The target is an addiction module antidote protein of the HigA family: MTDFTTFETPAPHPGEHLREDYLPDYGLTAGALARAMGLKDRTRIERLIREKQPVTADTALRLARVFGTSADFWINLQTTHDLSKAAIAARDDLAKIQPLAPR

The starting antibody Fv, numbered sequentially along each chain, is: VH: QVQLKQSGPGLVQPSQSLSITCTVSGFSLRRYVVHWVRQSPGKGLEWLGLIFQILLFNYSPAFISRLSISEDNSKSQVFFKMNSLQADDTAIYFCARGQHKFGKGAMEYWGQGTSVTVSS VL: DIVMTQSQKFMSTTVGDRVSITCKASQNIGGPVAWYQQKPGQSPKLLIYSASKRETGVPDRFTGSGSGTDFTLTISNMQSEDLADYFCQQSSPSFTNTFGGGTKLEIK

This is the structural model for those sequences.
Amino acid sequence: MTDFTTFETPAPHPGEHLREDYLPDYGLTAGALARAMGLKDRTRIERLIREKQPVTADTALRLARVFGTSADFWINLQTTHDLSKAAIAARDDLAKIQPLAPR
Amino acid sequence: QVQLKQSGPGLVQPSQSLSITCTVSGFSLRRYVVHWVRQSPGKGLEWLGLIFQILLFNYSPAFISRLSISEDNSKSQVFFKMNSLQADDTAIYFCARGQHKFGKGAMEYWGQGTSVTVSS
Amino acid sequence: DIVMTQSQKFMSTTVGDRVSITCKASQNIGGPVAWYQQKPGQSPKLLIYSASKRETGVPDRFTGSGSGTDFTLTISNMQSEDLADYFCQQSSPSFTNTFGGGTKLEIK
């Protein structure tokens, strides 16, 4: 397991992959993807590609159906982004935390 | 220029672990998948597993119980570890770059290979 | 998992010939098939991805075709440098990959 406190920049948000890779490669707009996912409107997808919302479990399940991935693919992209971002932001504070003595 | 450079031991004792490091240059591990594949005269090319962005790893069912793939993005390195090696694990082991998107999962660039012999 | 079968382990050919190497998937996979060339002592080299798209720098004489379960790599106007092992590969949507057993081209 990689120590997330060694990251210099956050891992990409899942929205970056969606915006830069998936939408262009499939010729989809945010609205078209929202319709393919069975969403009422495009707001969720627009916020996701602007990286203003995380991938939730519901979103991961819907993306997986549309793109033929597993749902945990999208969840794990989000988790790696969140951990790397938090580790960078808290690096000095985390370094002060001492492990408990072994029993 | 995209390059994958492999290092690791060529001779391993039975029941011991194999460790190989794949050092990449010319691309970011943040954007590309790294696959591991081995090749033996009797079994041909066998896909072993992949890693993408640290926590996205998948292993072939045949190897899942003894395989570990990890990465250190700050060093541009991917680490392959396989436990409990036996004689039929003798093979050339490769790392290779791919994309995670459907239809683009081909392995575009390969490392030079690491020849591994499991001796008695 | 998807099994990829290359039923011809060896094929004899002559420079200038047209050669077709086949690969059959154990179930309908659509089109995510790649083809690789491997010469002795070398790493595999990507020739074809997405069943029919040629990788950059690959000569026009290499063509990929097929869909569903049946895929073909065709080499027109066979050259001596094309004598090699050829492997097909399938990518699963769930990140599982499988390779065919390979086909070795030999001189007649």

All structures and binding effects described here are computed predictions, not measurements.

Round 1 makes VH R30L + VH L56V + VL P93N. In CDR-H1, R30 hydrogen-bonds to target T9 and touches P12; in CDR-H2, L56 lies against target F73, N76 and L77; in CDR-L3, P93 meets target G68. Predicted affinity is higher, and this design becomes the reference. VH L30 rests on target F7, A11 and P12, a nonpolar patch that plausibly suits leucine. VH V56 keeps the same partners, while VL N93 only grazes G68. VH Q53 also gains hydrogen bonds to the target backbone, so the credit is hard to assign.

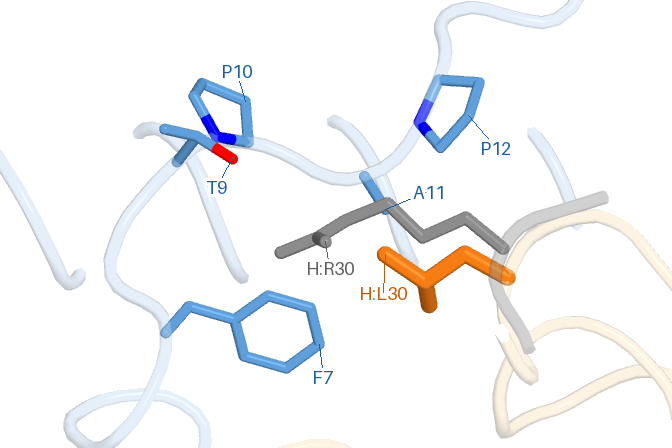
VH R30L beside target F7, T9, A11 and P12, with the old side chain gray, the new one orange and the target's residues blue. Each close-up shows one of several predicted models, with close polar atoms joined by dashes; the text counts only contacts that most of the models share.

Round 2 tries VH L30H, replacing the leucine on target F7, A11 and P12. Predicted binding is weaker. Histidine reaches the same residues, but its polar ring may suit them less well, and VH Q53 loses its hydrogen bond to the backbone of target L77.

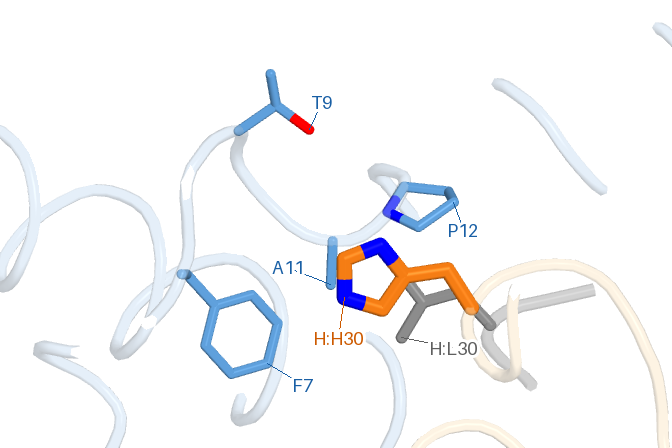
VH L30H with target F7, T9, A11 and P12.

Round 3 changes CDR-H3 with VH Q99Y + H100K + K101T + G103P. Q99 and G103 have no steady contacts, H100 hydrogen-bonds to target D21 and Y22, and K101 forms a salt bridge with target D25. The variant scores above the reference in predicted binding and replaces it. VH K100 takes over the salt bridge, Y99 hydrogen-bonds to target D25, T101 hydrogen-bonds to target D21, and P103 touches target F73. The loop seems to match this acidic helix better, though no substitution is tested alone.

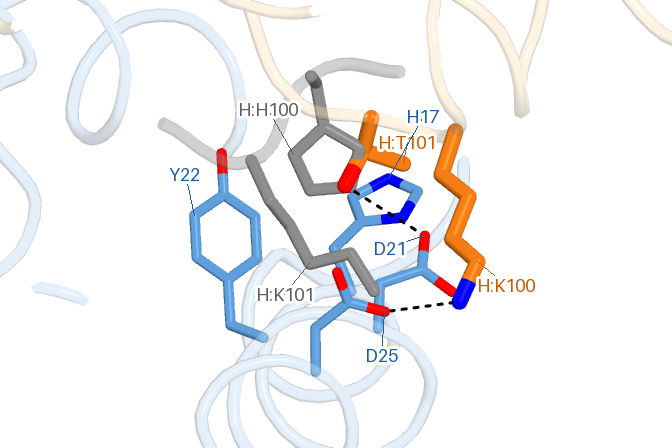
VH K101T + H100K with target H17, D21, Y22 and D25, the old binder laid onto the new pose.

Round 4 makes VH F102P, where phenylalanine lies against target D21, Y22 and D25. Predicted binding is improved, and the proline is carried forward. It only brushes target Y22 and Y26, but VH K100 gains a salt bridge with target D21, and VH T101 settles against D21 and Y22. Proline restricts the backbone, so it probably helps by positioning its neighbors.

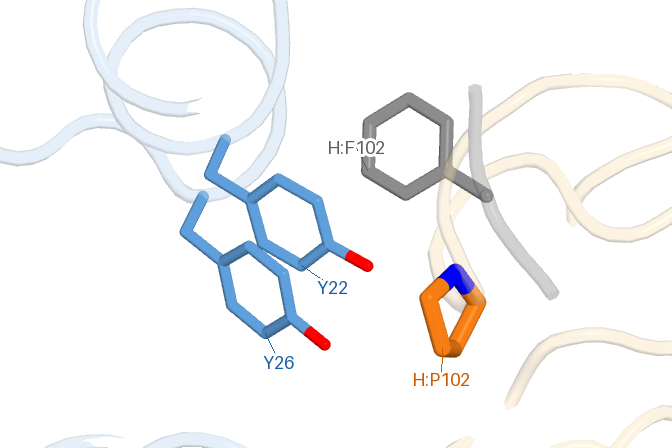
VH F102P with target Y22 and Y26, the old binder laid onto the new pose.

Round 5 tests VH F52N + I54R in CDR-H2. F52 contacts target H17, F73 and L77, and I54 contacts target T2, F7 and T80. Predicted affinity is far lower. The complex cannot be modelled with confidence, so the new contacts are unknown. Swapping two hydrophobic side chains for polar ones likely removes much of the nonpolar surface holding this loop to the target.

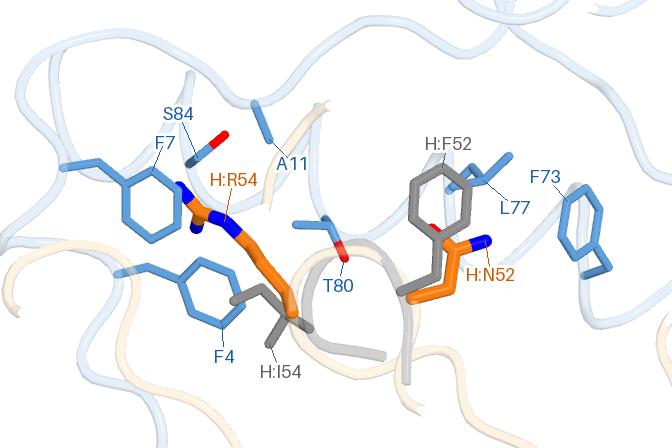
VH I54R + F52N near target F7, F73, L77 and T80, the variant laid onto the earlier design's pose.

Round 6 introduces VH T101V. In the reference, this threonine touches target D21, Y22 and D25 and hydrogen-bonds to D25. Predicted binding is reduced. Valine stays against D21 and Y22 but loses D25. Because the two side chains have nearly the same shape, the comparison points to the hydroxyl as the useful feature.

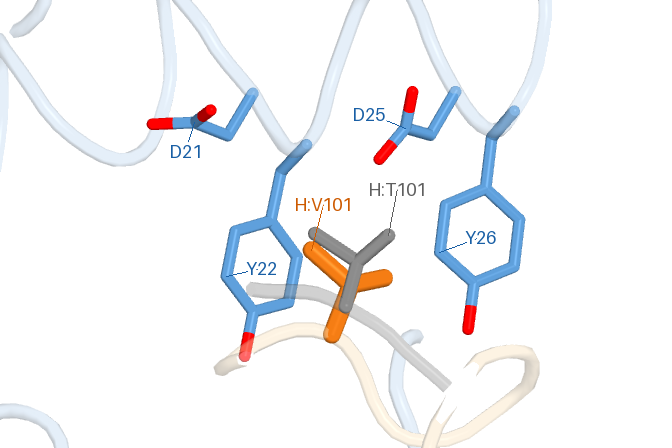
VH T101V with target D21, Y22, D25 and Y26.

Round 7 combines VH I54L + VH K100E + VL P32H. I54 touches target T2, F7 and T80, K100 pairs with target D21, and P32 in CDR-L1 has no steady contact. Predicted binding is much weaker. VH L54 loses T80, VL H32 finds no partner, and VH E100 puts a negative charge beside D21. Repulsion in place of a salt bridge is a likely cause, though VH L30 also slips off target A11 and P12.

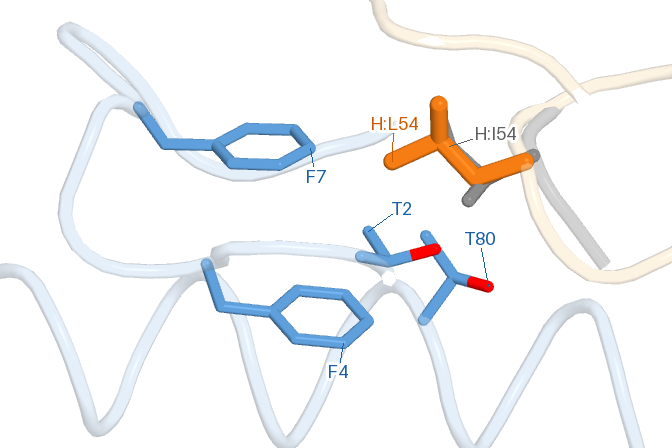
VH I54L with target T2, F4, F7 and T80.

Round 8 makes VH L55S + K100H + T101K + P103V. L55 in CDR-H2 lies along target N76 and T79, while K100, T101 and P103 engage target D21, D25 and Y26, respectively. The design scores far below the reference in predicted affinity. VH S55 hydrogen-bonds to target T80 but gives up leucine's contacts. VH H100 bonds to target H17 and Y22 instead of D21, K101 pairs with D25, and V103 stays on Y26. The new polar contacts apparently do not make up for the lost packing and the lost bridge to D21.

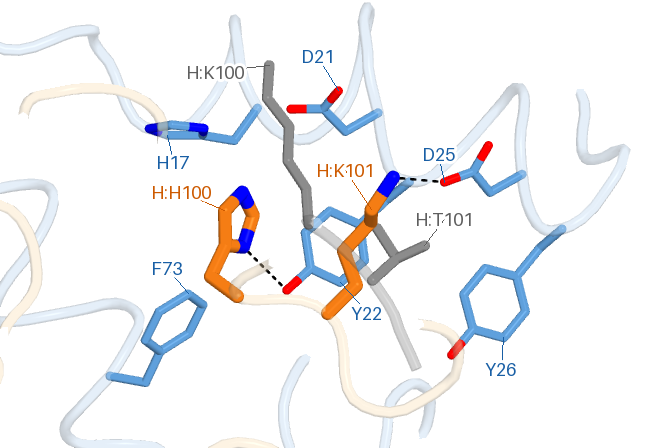
VH T101K + K100H with target H17, D21, Y22, D25, Y26 and F73.

Round 9 tries VH T101V + VH P102W + VH K104R + VL F95H. T101 and K104 both bond to target D25, P102 grazes target Y22 and Y26, and F95 in CDR-L3 rests on target F73. Predicted affinity is lower. VH W102 presses against both tyrosines, but V101 and R104 leave D25, and VL H95 has no steady contact. VH F52 also loses F73. These losses probably outweigh whatever tryptophan adds.

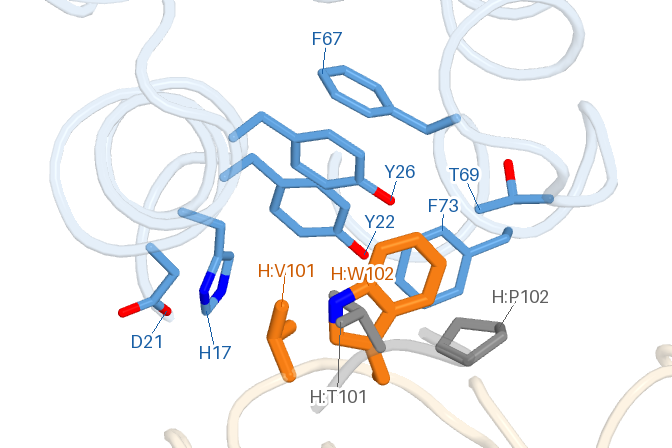
VH T101V + P102W with target H17, D21, Y22, Y26 and F73, the old binder laid onto the new pose.

Round 10 brings VH R31E + VH K104I + VL N93F + VL F95L. R31 in CDR-H1 and K104 form salt bridges with target E16 and D25, while N93 and F95 touch target G68 and F73. Predicted binding is sharply reduced, and no reliable placement emerges. Removing two positive charges and adding a negative one opposite an acidic surface is a plausible reason, but the VL substitutions may contribute.

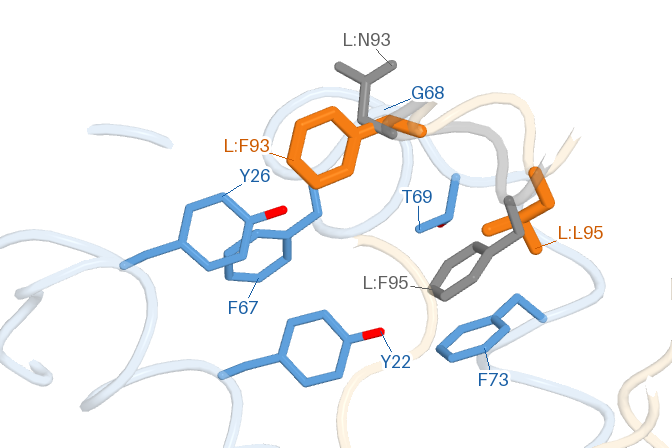
VL N93F + F95L near target Y22, G68, T69 and F73, the variant laid onto the earlier design's pose.

Round 11 turns to VH L30F, at the leucine covering target F7, A11 and P12. In predicted binding it scores below the reference. Phenylalanine meets the same residues, so the contacts do not explain the drop; a flat ring may fit less snugly than a branched chain.

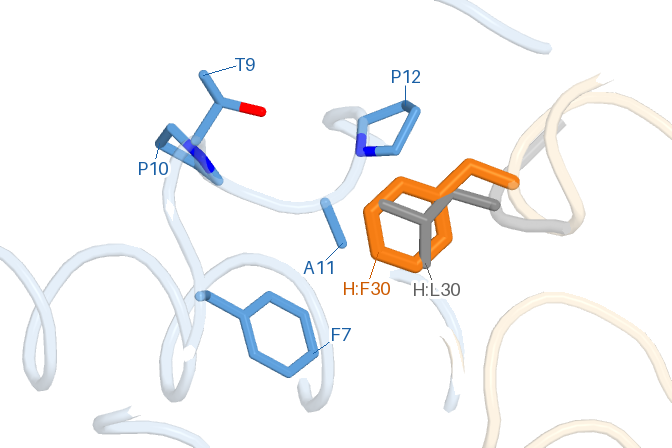
VH L30F with target F7, T9, A11 and P12.

Round 12 joins VH L30E + VH F52L + VL S94A. L30 covers target F7, A11 and P12, F52 touches target H17, F73 and L77, and S94 in CDR-L3 makes a backbone-to-backbone hydrogen bond with target G68. Predicted affinity is much lower. VH E30 has no steady contact, VH L52 keeps only F73, and VL A94 merely skims the loop around G68. Lost hydrophobic contact at both VH positions is the likeliest explanation.

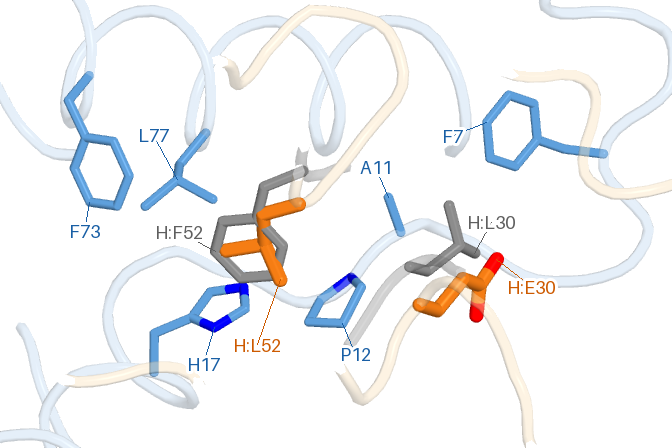
VH F52L + L30E with target F7, A11, P12, H17, F73 and L77.

Round 13 tests VH P103D + VL N93I + VL S94M. P103 lies against target Y26, and N93 and S94 contact target G68. Predicted binding is weaker. VH D103 stays on Y26 and adds a backbone hydrogen bond. VL I93 and M94 both reach target F73, but VL F95 loses it. The new side chains may crowd out that phenylalanine, and the aspartate may be unwelcome near the acidic helix.

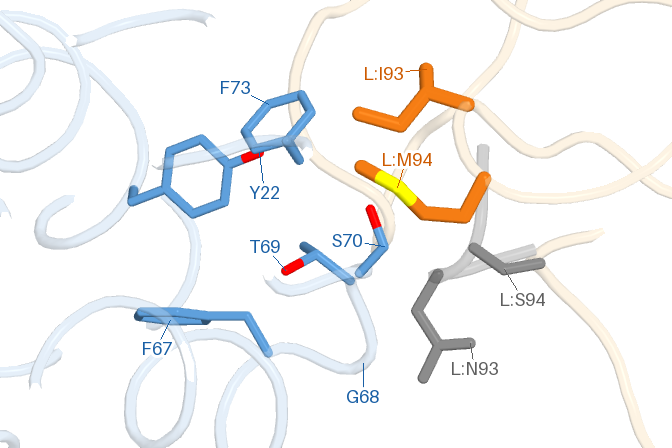
VL S94M + N93I with target G68, T69, S70 and F73.

Round 14 makes VH L30Y, again replacing leucine against target F7, A11 and P12. Predicted binding is reduced. Tyrosine keeps these partners and gains no hydrogen bond through its hydroxyl. As with phenylalanine, ring shape is a possible reason that the contacts cannot confirm.

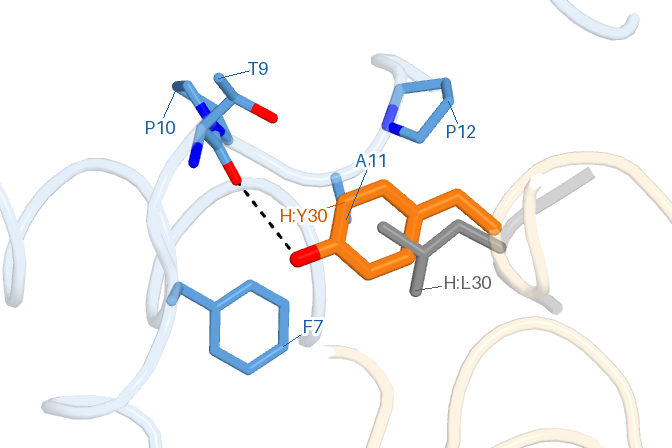
VH L30Y with target F7, T9, A11 and P12.

Round 15 places VH L30W at the same site, where leucine touches target F7, A11 and P12. Predicted affinity is lower. Tryptophan holds those contacts and extends to target T80, yet the added reach brings no net benefit. Fit appears to matter more here than size.

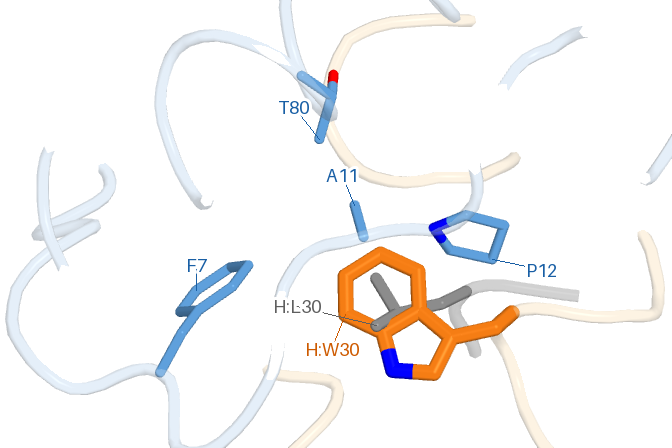
VH L30W with target F7, A11, P12 and T80.

Round 16 combines VH L30Y + VH K100E + VL G31T + VL N97L. L30 sits on its nonpolar patch and K100 pairs with target D21, while neither VL residue has a steady contact. Predicted binding is far weaker. VH Y30 keeps leucine's partners, and both VL positions remain unengaged. VH E100 hydrogen-bonds to target H17 but again sits close to D21. The loss exceeds that of L30Y alone, consistent with charge repulsion.

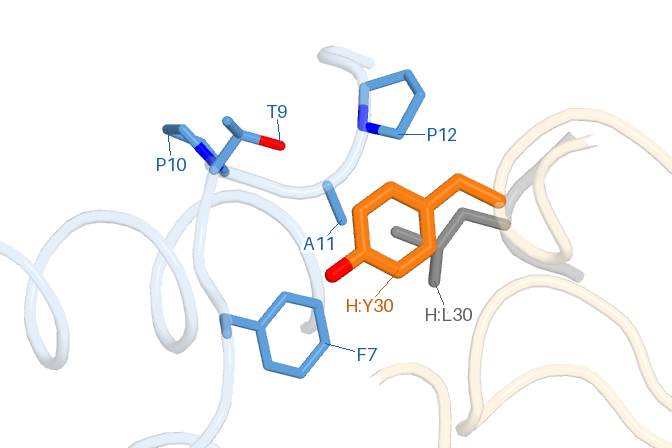
VH L30Y with target F7, T9, A11 and P12.

Round 17 tries VH F57Q + VL S94L. F57 in CDR-H2 has no steady contact, and S94 bonds through its backbone to target G68. Predicted binding is stronger, making this the reference. VH Q57 remains unengaged, while VL L94 trades the hydrogen bond for contact with target F73. Unlike in round 13, VL F95 keeps its place there. VH K100 also gains hydrogen bonds to target H17 and Y22. Fuller coverage of F73 is a reasonable explanation, though the two substitutions are not separated.

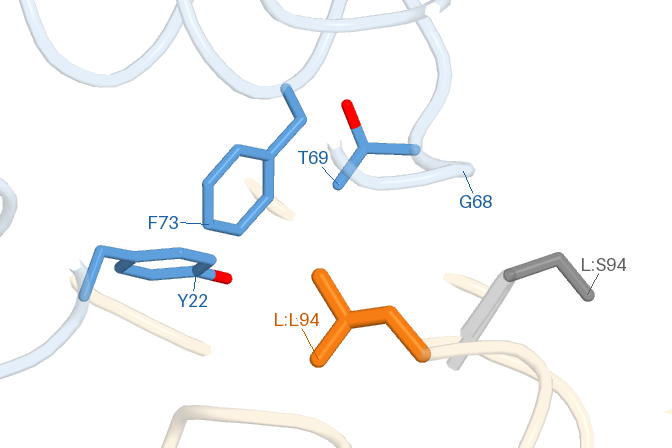
VL S94L with target Y22, G68, T69 and F73.

Round 18 makes VH L30T + VH R31K + VH L55H + VL F95R. L30 covers target F7, A11 and P12, R31 pairs with target E16, L55 lies along target N76 and T79, and F95 touches target T69 and F73. The variant scores far below the reference in predicted binding. VH K31 keeps the salt bridge and VH H55 hydrogen-bonds to target T80, but VH T30 makes only glancing contact and VL R95 leaves F73. VH Q53 loses its hydrogen bonds to target P12, L77 and T80, suggesting that the interface loosens more widely.

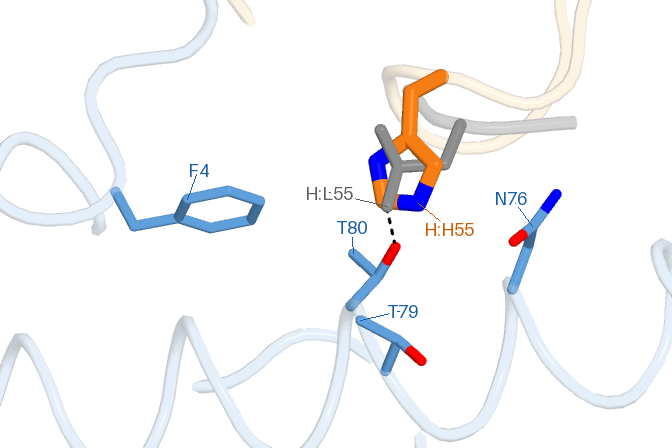
VH L55H with target F4, N76, T79 and T80.

The best design is that of round 17, with far higher predicted affinity than the start and a confidently modelled interface. It carries VH R30L + L56V + F57Q + Q99Y + H100K + K101T + F102P + G103P and VL P93N + S94L.

Its sequence is: VH: QVQLKQSGPGLVQPSQSLSITCTVSGFSLLRYVVHWVRQSPGKGLEWLGLIFQILVQNYSPAFISRLSISEDNSKSQVFFKMNSLQADDTAIYFCARGYKTPPKGAMEYWGQGTSVTVSS VL: DIVMTQSQKFMSTTVGDRVSITCKASQNIGGPVAWYQQKPGQSPKLLIYSASKRETGVPDRFTGSGSGTDFTLTISNMQSEDLADYFCQQSSNLFTNTFGGGTKLEIK

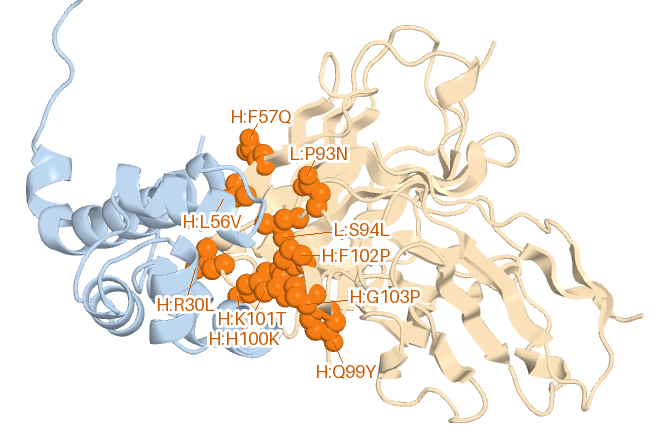
The final complex, with the target pale blue, the binder pale orange and side chains that differ from the start as orange spheres.

For this target, the predictions favor well-fitted hydrophobic side chains on two surfaces. The N-terminal surface around target F7, A11 and P12 takes leucine at VH 30, with isoleucine at VH 54 reaching F7. The helix bearing target F73, N76 and L77 takes VH F52, L55 and V56, together with VL L94 and F95. Between the two, VH Q53 supplies hydrogen bonds to target P12, H17, L77 and T80.

Along the acidic helix, the predictions favor positive charges and a hydroxyl: VH R31 for target E16, VH K100 for target D21, and VH T101 and K104 for target D25. Prolines at VH 102 and 103 sit by target Y26 and may hold these partners in position.

They disfavor aromatic rings at VH 30 and valine at VH 101, each tested alone. Combined substitutions also argue, less directly, against negative charges facing the acidic helix, a smaller residue at VH 52, and polar replacements at VH 30, 52, 54 and 55 or VL 95.